Substitutions in a nanobody against bacterial ribosome hibernation promoting factor

The target, ribosome hibernation promoting factor: MRTDVIGRNIEVTDAIRQHAESKTSKLPKFYDKIQCVTVTLSKADHHKTGDFKVELVVDVEHHDDFVSHVAGPDLYAAIDEAVQKATRQLTEFKERLKQDHHRPGSR

The starting nanobody: QLQLVESGGGLVQAGGSMRLSCAASRNIYKIIVGWHRQAPGKQRELVAKIRRGNTDYADSVKGRFTISRDNTKNTVYLQMNSLKVEDTAVYYCAARDLLFALKYWGQGTQVTVSS

Backbone model:
Amino acid sequence: MRTDVIGRNIEVTDAIRQHAESKTSKLPKFYDKIQCVTVTLSKADHHKTGDFKVELVVDVEHHDDFVSHVAGPDLYAAIDEAVQKATRQLTEFKERLKQDHHRPGSR
Amino acid sequence: QLQLVESGGGLVQAGGSMRLSCAASRNIYKIIVGWHRQAPGKQRELVAKIRRGNTDYADSVKGRFTISRDNTKNTVYLQMNSLKVEDTAVYYCAARDLLFALKYWGQGTQVTVSS
């Protein structure tokens, strides 16, 4: 699984990239058919404080993406919260697949 | 901004073929583009997606549908073969711009498969 980290109006330092990669690397534990994860980091300029925005897109096989949005003053905390939201989405999706397992896997 | 316009829908008999087009108002090569569908009373579901040269399909259409892209025309196609009545739905083109964290939807095109 690959994690892409994109910055818009933010320099993506090695520390930021490593944090995002470390946190998103745990997502396959909750659902393993992940093709790619993309973390987009931007600085919101509608507040004088300059809040950060995080979009986390989890690309899974044969299904639409799971998307989480978080805004806040602490970029690392916002990334952590986005991963927590994605974890819940993946866990719920896996549970629905167990209940809907009427169809054999196709080739 | 990005505008998406679907075309090519209509009525077709089961077992038939149809090609949908999604014309984009700008270059889409670096954007994730997909087709979704929504049948009456059901949730919208992914049909196919393309990112650069990589394609992926819902299990229900694999082997019957093909997504492709013509970057010179900023157009994504969905070739639908061996159509079934359960393929009847409104088909939507969608694009996700990962840089700007934006998602765009077309207005939809009706596909009706009669037995």

The site combines a β-sheet face with an adjoining loop. On the sheet, target T38, T40 and V57 form an uncharged patch among charged residues, including D4, R8, E55 and D59, while the loop presents H62, H63, D64 and D65. The nanobody's CDR3 lies mainly against the strands, and its CDR2 and framework meet the loop. Both chains are numbered sequentially, without an antibody numbering scheme.

All structures and binding outcomes here come from computed predictions, and none is measured. Each mutant is made from the best design so far, the incumbent, and compared with it.

1. D56N/A101V gives a far poorer predicted binder. In the starting design, CDR2 residue D56 hydrogen-bonds to target Q35 and H62, while CDR3 residue A101 rests against target E55. The mutant removes a negative charge at one position and adds a branched hydrocarbon at the other. It cannot be placed reliably on the target, and this pair alone does not show how the damage is shared. Both substitutions are dropped.

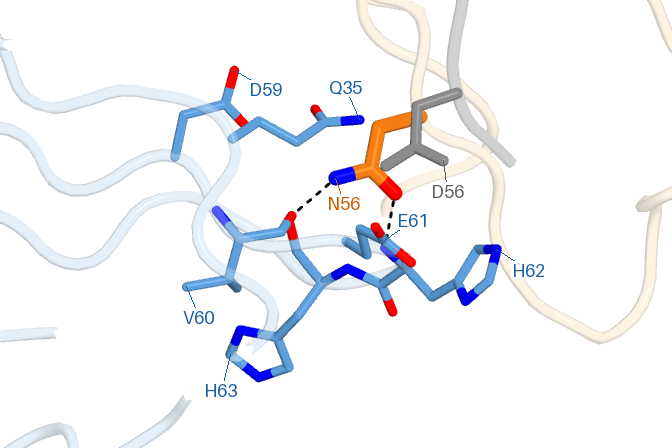
D56N beside target Q35 and D59 to H63, with the old side chain in gray, the new one in orange and target residues in blue. Throughout, dashed lines are the polar contacts of just the one model drawn; the discussion ignores those that don't recur across predictions.

2. D56N alone is expected to hurt, though less than the pair. Binder D56 engages both the side chain and the backbone of target H62. Asparagine has nearly the same shape, but it is neutral and exchanges a hydrogen-bond acceptor for a donor. Its contacts are uncertain, so a preference for the carboxylate is an inference. The milder loss suggests that A101V adds a penalty of its own alongside N56. The incumbent stands.

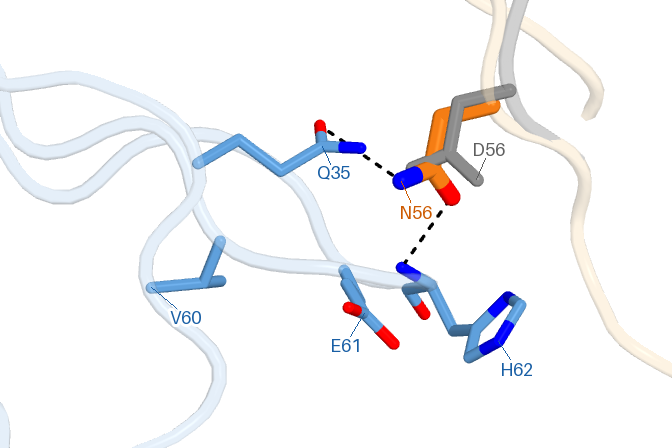
D56N with target Q35, V60, E61 and H62.

3. L99P is predicted to destabilize the complex. In CDR3, L99 forms a backbone hydrogen bond with target R8. Proline restricts the backbone, lacks an amide hydrogen and replaces leucine's projecting side chain with a compact ring. Any of these could disturb the fit, but the mutant's binding mode is too uncertain to tell which. Leucine stays.

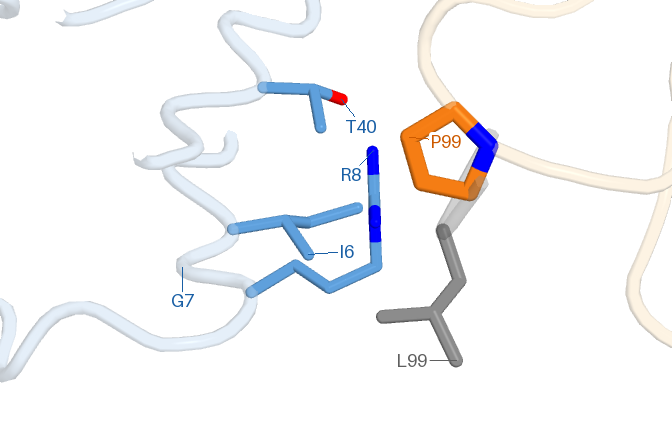
L99P overlaid on the incumbent's pose, near target I6, G7, R8 and T40.

4. L98V is computed to be strongly unfavorable. Binder L98 lies against target T38 and V57, and its backbone hydrogen-bonds to target T40. Valine is also hydrophobic, but it is shorter and branches closer to the backbone, so it may fail to reach across this patch. No dependable model of the complex emerges, and the substitution is discarded.

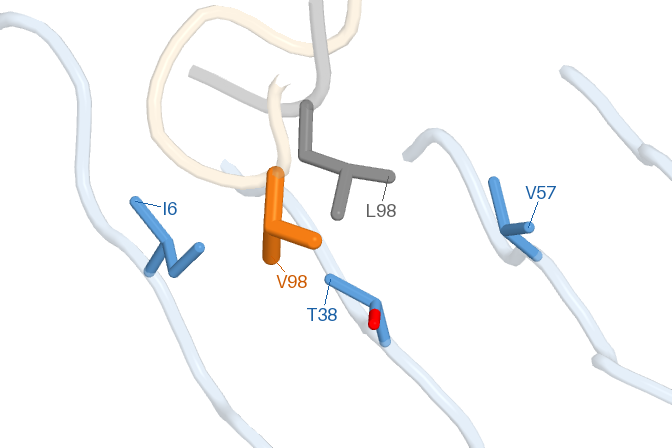
L98V facing target I6, T38 and V57.

5. K49H makes a much poorer predicted binder. From CDR2, K49 forms salt bridges with target D59 and D65 and hydrogen bonds with the backbone of target V60 and H63. Histidine is shorter, stiffer and mostly uncharged at neutral pH. The mutant's placement is unresolved, but this cluster of oxygen atoms probably needs lysine's reach and charge. K49 is kept.

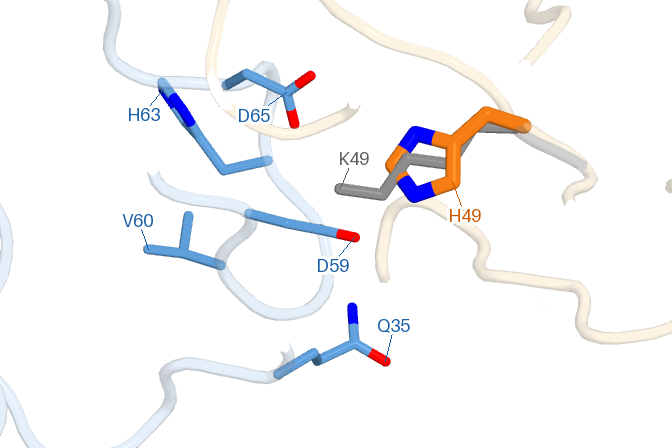
K49H superimposed on the incumbent's pose, among target Q35, D59, V60, H63 and D65.

6. R96Q is expected to hurt badly. CDR3 residue R96 pairs with target E55 and leans on target V57, a combination suited to arginine's charged tip and long stem. Glutamine can form hydrogen bonds but no salt bridge, and it reaches less far. That likely explains the loss, although the new contacts cannot be assigned. The starting design remains the incumbent.

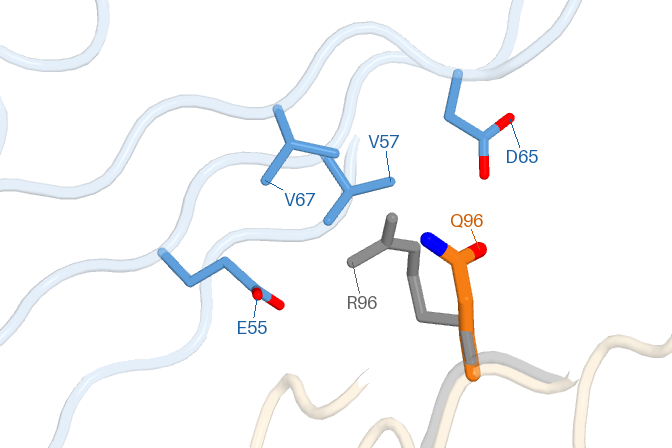
R96Q overlaid on the incumbent's pose, with target E55, V57, D65 and V67.

7. A101T is predicted to stabilize the complex. Where the binder's alanine touches only target E55, threonine keeps that contact and extends to target T40. The gain plausibly comes from a little more packing by a compact side chain that suits polar neighbors, since no new hydrogen bond appears. This mutant becomes the incumbent.

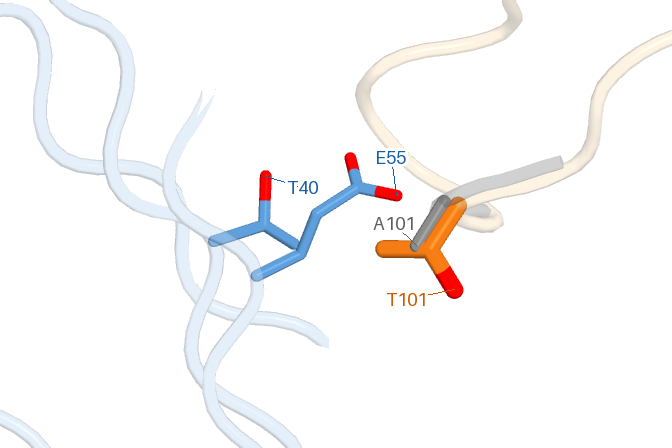
A101T next to target T40 and E55.

8. L99A is computed to be very unfavorable. In the current incumbent, L99 lies against target R8 as well as making its backbone hydrogen bond. Alanine can in principle supply the same backbone bond, yet the mutant has no well-defined position on the target. The leucine side chain therefore seems to matter, through packing or by shaping CDR3, which would also fit the proline result. L99 is retained.

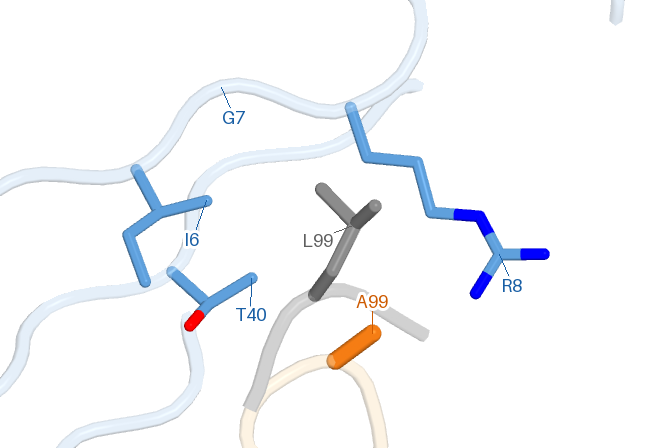
L99A alongside target I6, G7, R8 and T40.

9. F100Y leaves predicted binding about the same. Both the old and the new CDR3 ring rest on target R8, and tyrosine's hydroxyl adds no evident interaction. Aromatic rings generally sit well against arginine, and either seems adequate here. With no clear gain, the incumbent keeps F100.

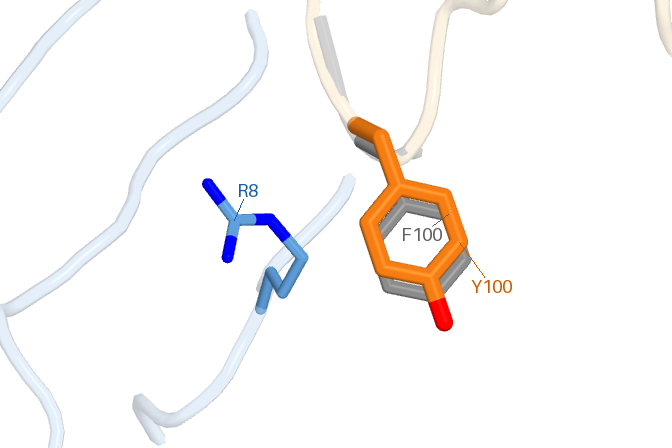
F100Y against target R8.

10. L98T is predicted to destabilize the complex severely. Threonine has roughly valine's shape and brings a hydroxyl to the position where leucine covers target T38 and V57. The mutant yields no trustworthy arrangement to inspect. Together with L98V, however, it suggests that short, β-branched side chains serve this patch poorly, whether polar or not. The incumbent is unchanged.

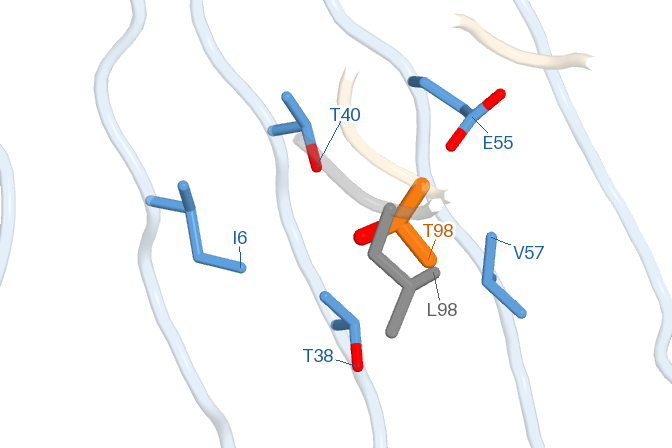
L98T with target I6, T38, T40, E55 and V57.

11. F100S produces a far poorer predicted binder. Serine removes the broad surface that the binder's phenylalanine lays on target R8, and the geometry of the complex becomes uncertain. Since tyrosine is tolerated, the missing ring is a likelier cause than the added hydroxyl. The substitution is rejected.

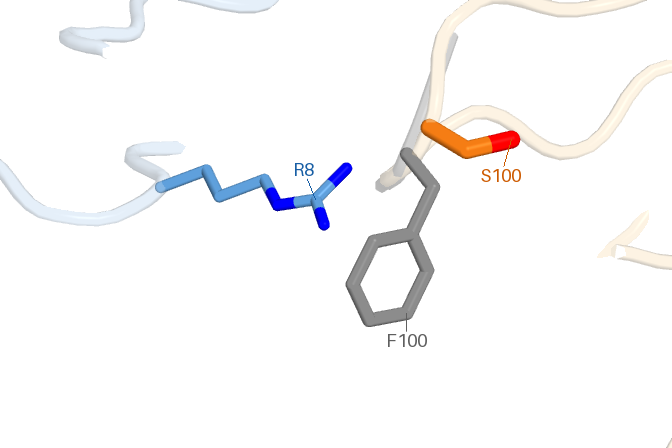
F100S beside target R8.

12. L98F is expected to hurt greatly. Phenylalanine preserves the hydrophobic character that leucine offers target T38 and V57, but it is larger and less adaptable in shape. The ring may be hard to accommodate among this incumbent's side chains, although there is no reliable structure in which to check for crowding. The design carrying only A101T stays in place.

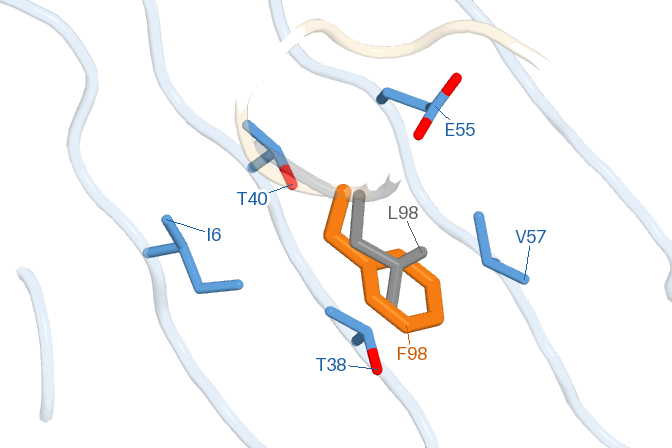
L98F near target I6, T38, T40, E55 and V57.

13. I32K gives a better predicted binder. In CDR1, isoleucine only grazes target V57 and D65, whereas lysine forms salt bridges with target D59 and D65. The neighbors adjust: target D65 loses its bridge to binder K49 and gains one to binder R96. Binder R51 gives up a hydrogen bond to target T38 and approaches the like-charged target R2, and binder D56 loses its hydrogen bond to target Q35. Placing a positive charge by the acidic pair apparently outweighs these costs. The incumbent is now I32K/A101T.

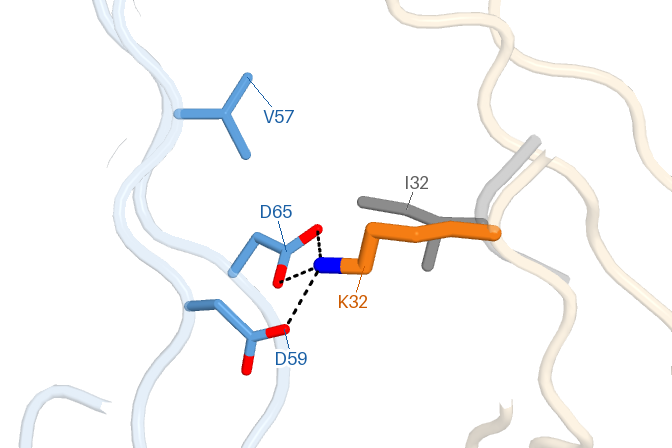
I32K facing target V57, D59 and D65.

14. T101N is computed to be highly unfavorable. Asparagine still touches target E55 and even hydrogen-bonds to it, but threonine's contact with target T40 disappears. Elsewhere, binder R52 moves near the like-charged target R2, while target D64 loses its packing with binder L46 and gains a salt bridge to binder K103. These mixed changes do not readily explain so large a loss, and they show that an extra hydrogen bond is no guarantee of improvement. The mutant is set aside.

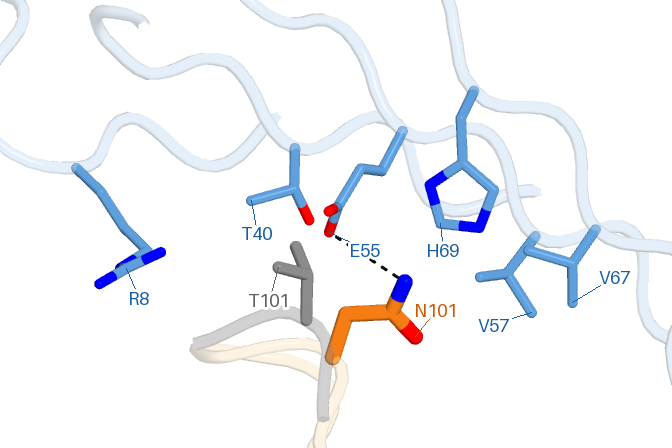
T101N among target R8, T40, E55, V57, V67 and H69.

15. D56S/R96L is predicted to destabilize the complex sharply. In the incumbent, D56 hydrogen-bonds to target H62 and also touches target Q35 and E61, while R96 lies on target V57 and pairs with target D65. Serine shortens the first side chain, leucine makes the second nonpolar, and both charges vanish. No binding mode is predicted with assurance. Earlier mutants show that both positions are sensitive, but their shares cannot be separated here. Neither substitution is carried forward.

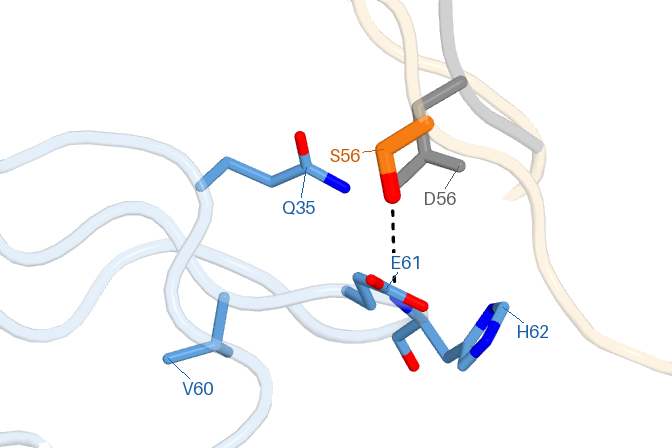
D56S with target Q35, V60, E61 and H62.

16. L98F/T101A is expected to help. Binder F98 keeps leucine's contacts with target T38 and V57 and the backbone hydrogen bond to target T40, while A101 withdraws from T40 and touches only target E55. Around them, binder R51 regains its hydrogen bond to target T38, and binder R96 and K103 form salt bridges with target E55 and D64, respectively. Context evidently matters, because L98F fares badly in mutant 12 and threonine beats alanine in mutant 7. The smaller residue at 101 may make room for the ring, but K32 is also new since mutant 12, so the cause is not isolated. Both substitutions enter the incumbent.

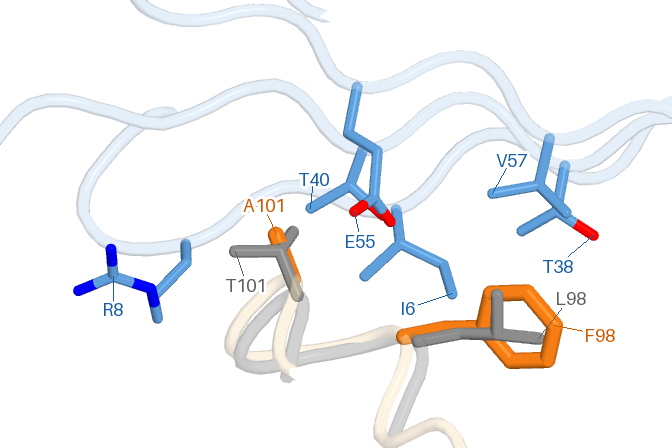
L98F/T101A against target I6, R8, T38, T40, E55 and V57.

17. K32L yields a much poorer predicted binder. The salt bridges from binder K32 to target D59 and D65 are lost, and leucine merely brushes D65. Binder K49 recovers its own bridge to target D65, apparently without making up the difference. Both leucine and isoleucine fare worse than lysine here, which points to charge as the useful property. K32 stays.

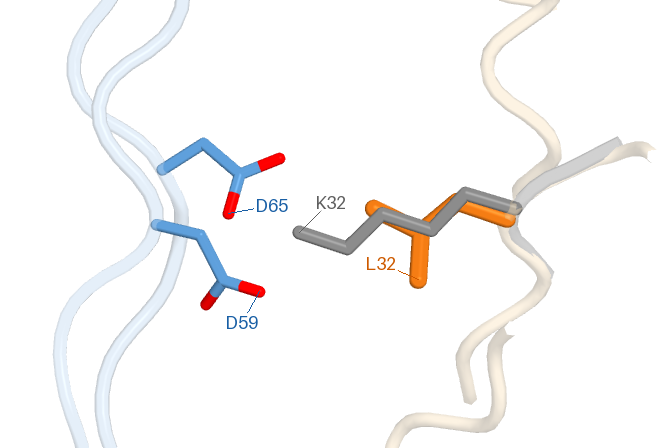
K32L beside target D59 and D65.

The best design overall is mutant 16: QLQLVESGGGLVQAGGSMRLSCAASRNIYKIKVGWHRQAPGKQRELVAKIRRGNTDYADSVKGRFTISRDNTKNTVYLQMNSLKVEDTAVYYCAARDFLFALKYWGQGTQVTVSS

It differs from the start by I32K/L98F, since position 101 has returned to alanine. It is a far better predicted binder than the starting nanobody, and its interface is modelled with confidence.

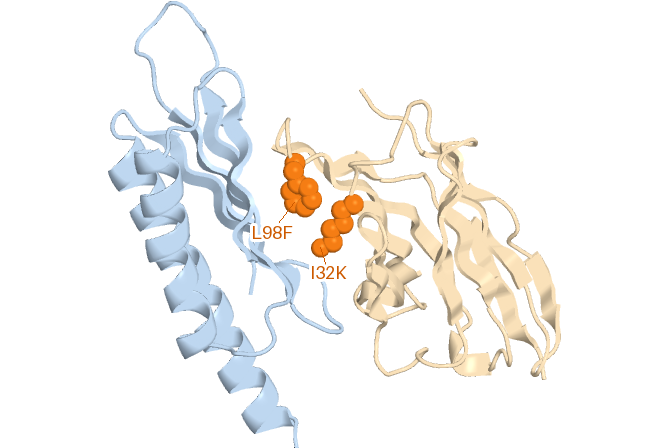
The final complex, with the target in pale blue, the binder in pale orange and the side chains introduced by I32K/L98F as orange spheres.

Against this target, the predictions favor long, positively charged side chains facing the acidic residues: binder K32 at target D59 and D65, K49 at target D59 and the nearby backbone, and R96 at target E55 and D65. At target H62 they favor the hydrogen-bonding aspartate at binder position 56. Binder H36, L46 and K103 surround target D64, and binder R51 pairs with target D4, although no mutant tests these positions.

On the sheet, the predictions favor a sizable hydrophobic residue at binder position 98 over target T38 and V57, with leucine at 99 and an aromatic ring at 100 against target R8. Binder positions 98 and 101 are best chosen together: threonine is preferred at 101 beside L98, while the top design combines F98 with A101 and K32. The changes to avoid in the binder are removing the charge at 32, 49, 56 or 96, shrinking the side chains at 98 to 100, and placing proline at 99 or asparagine at 101.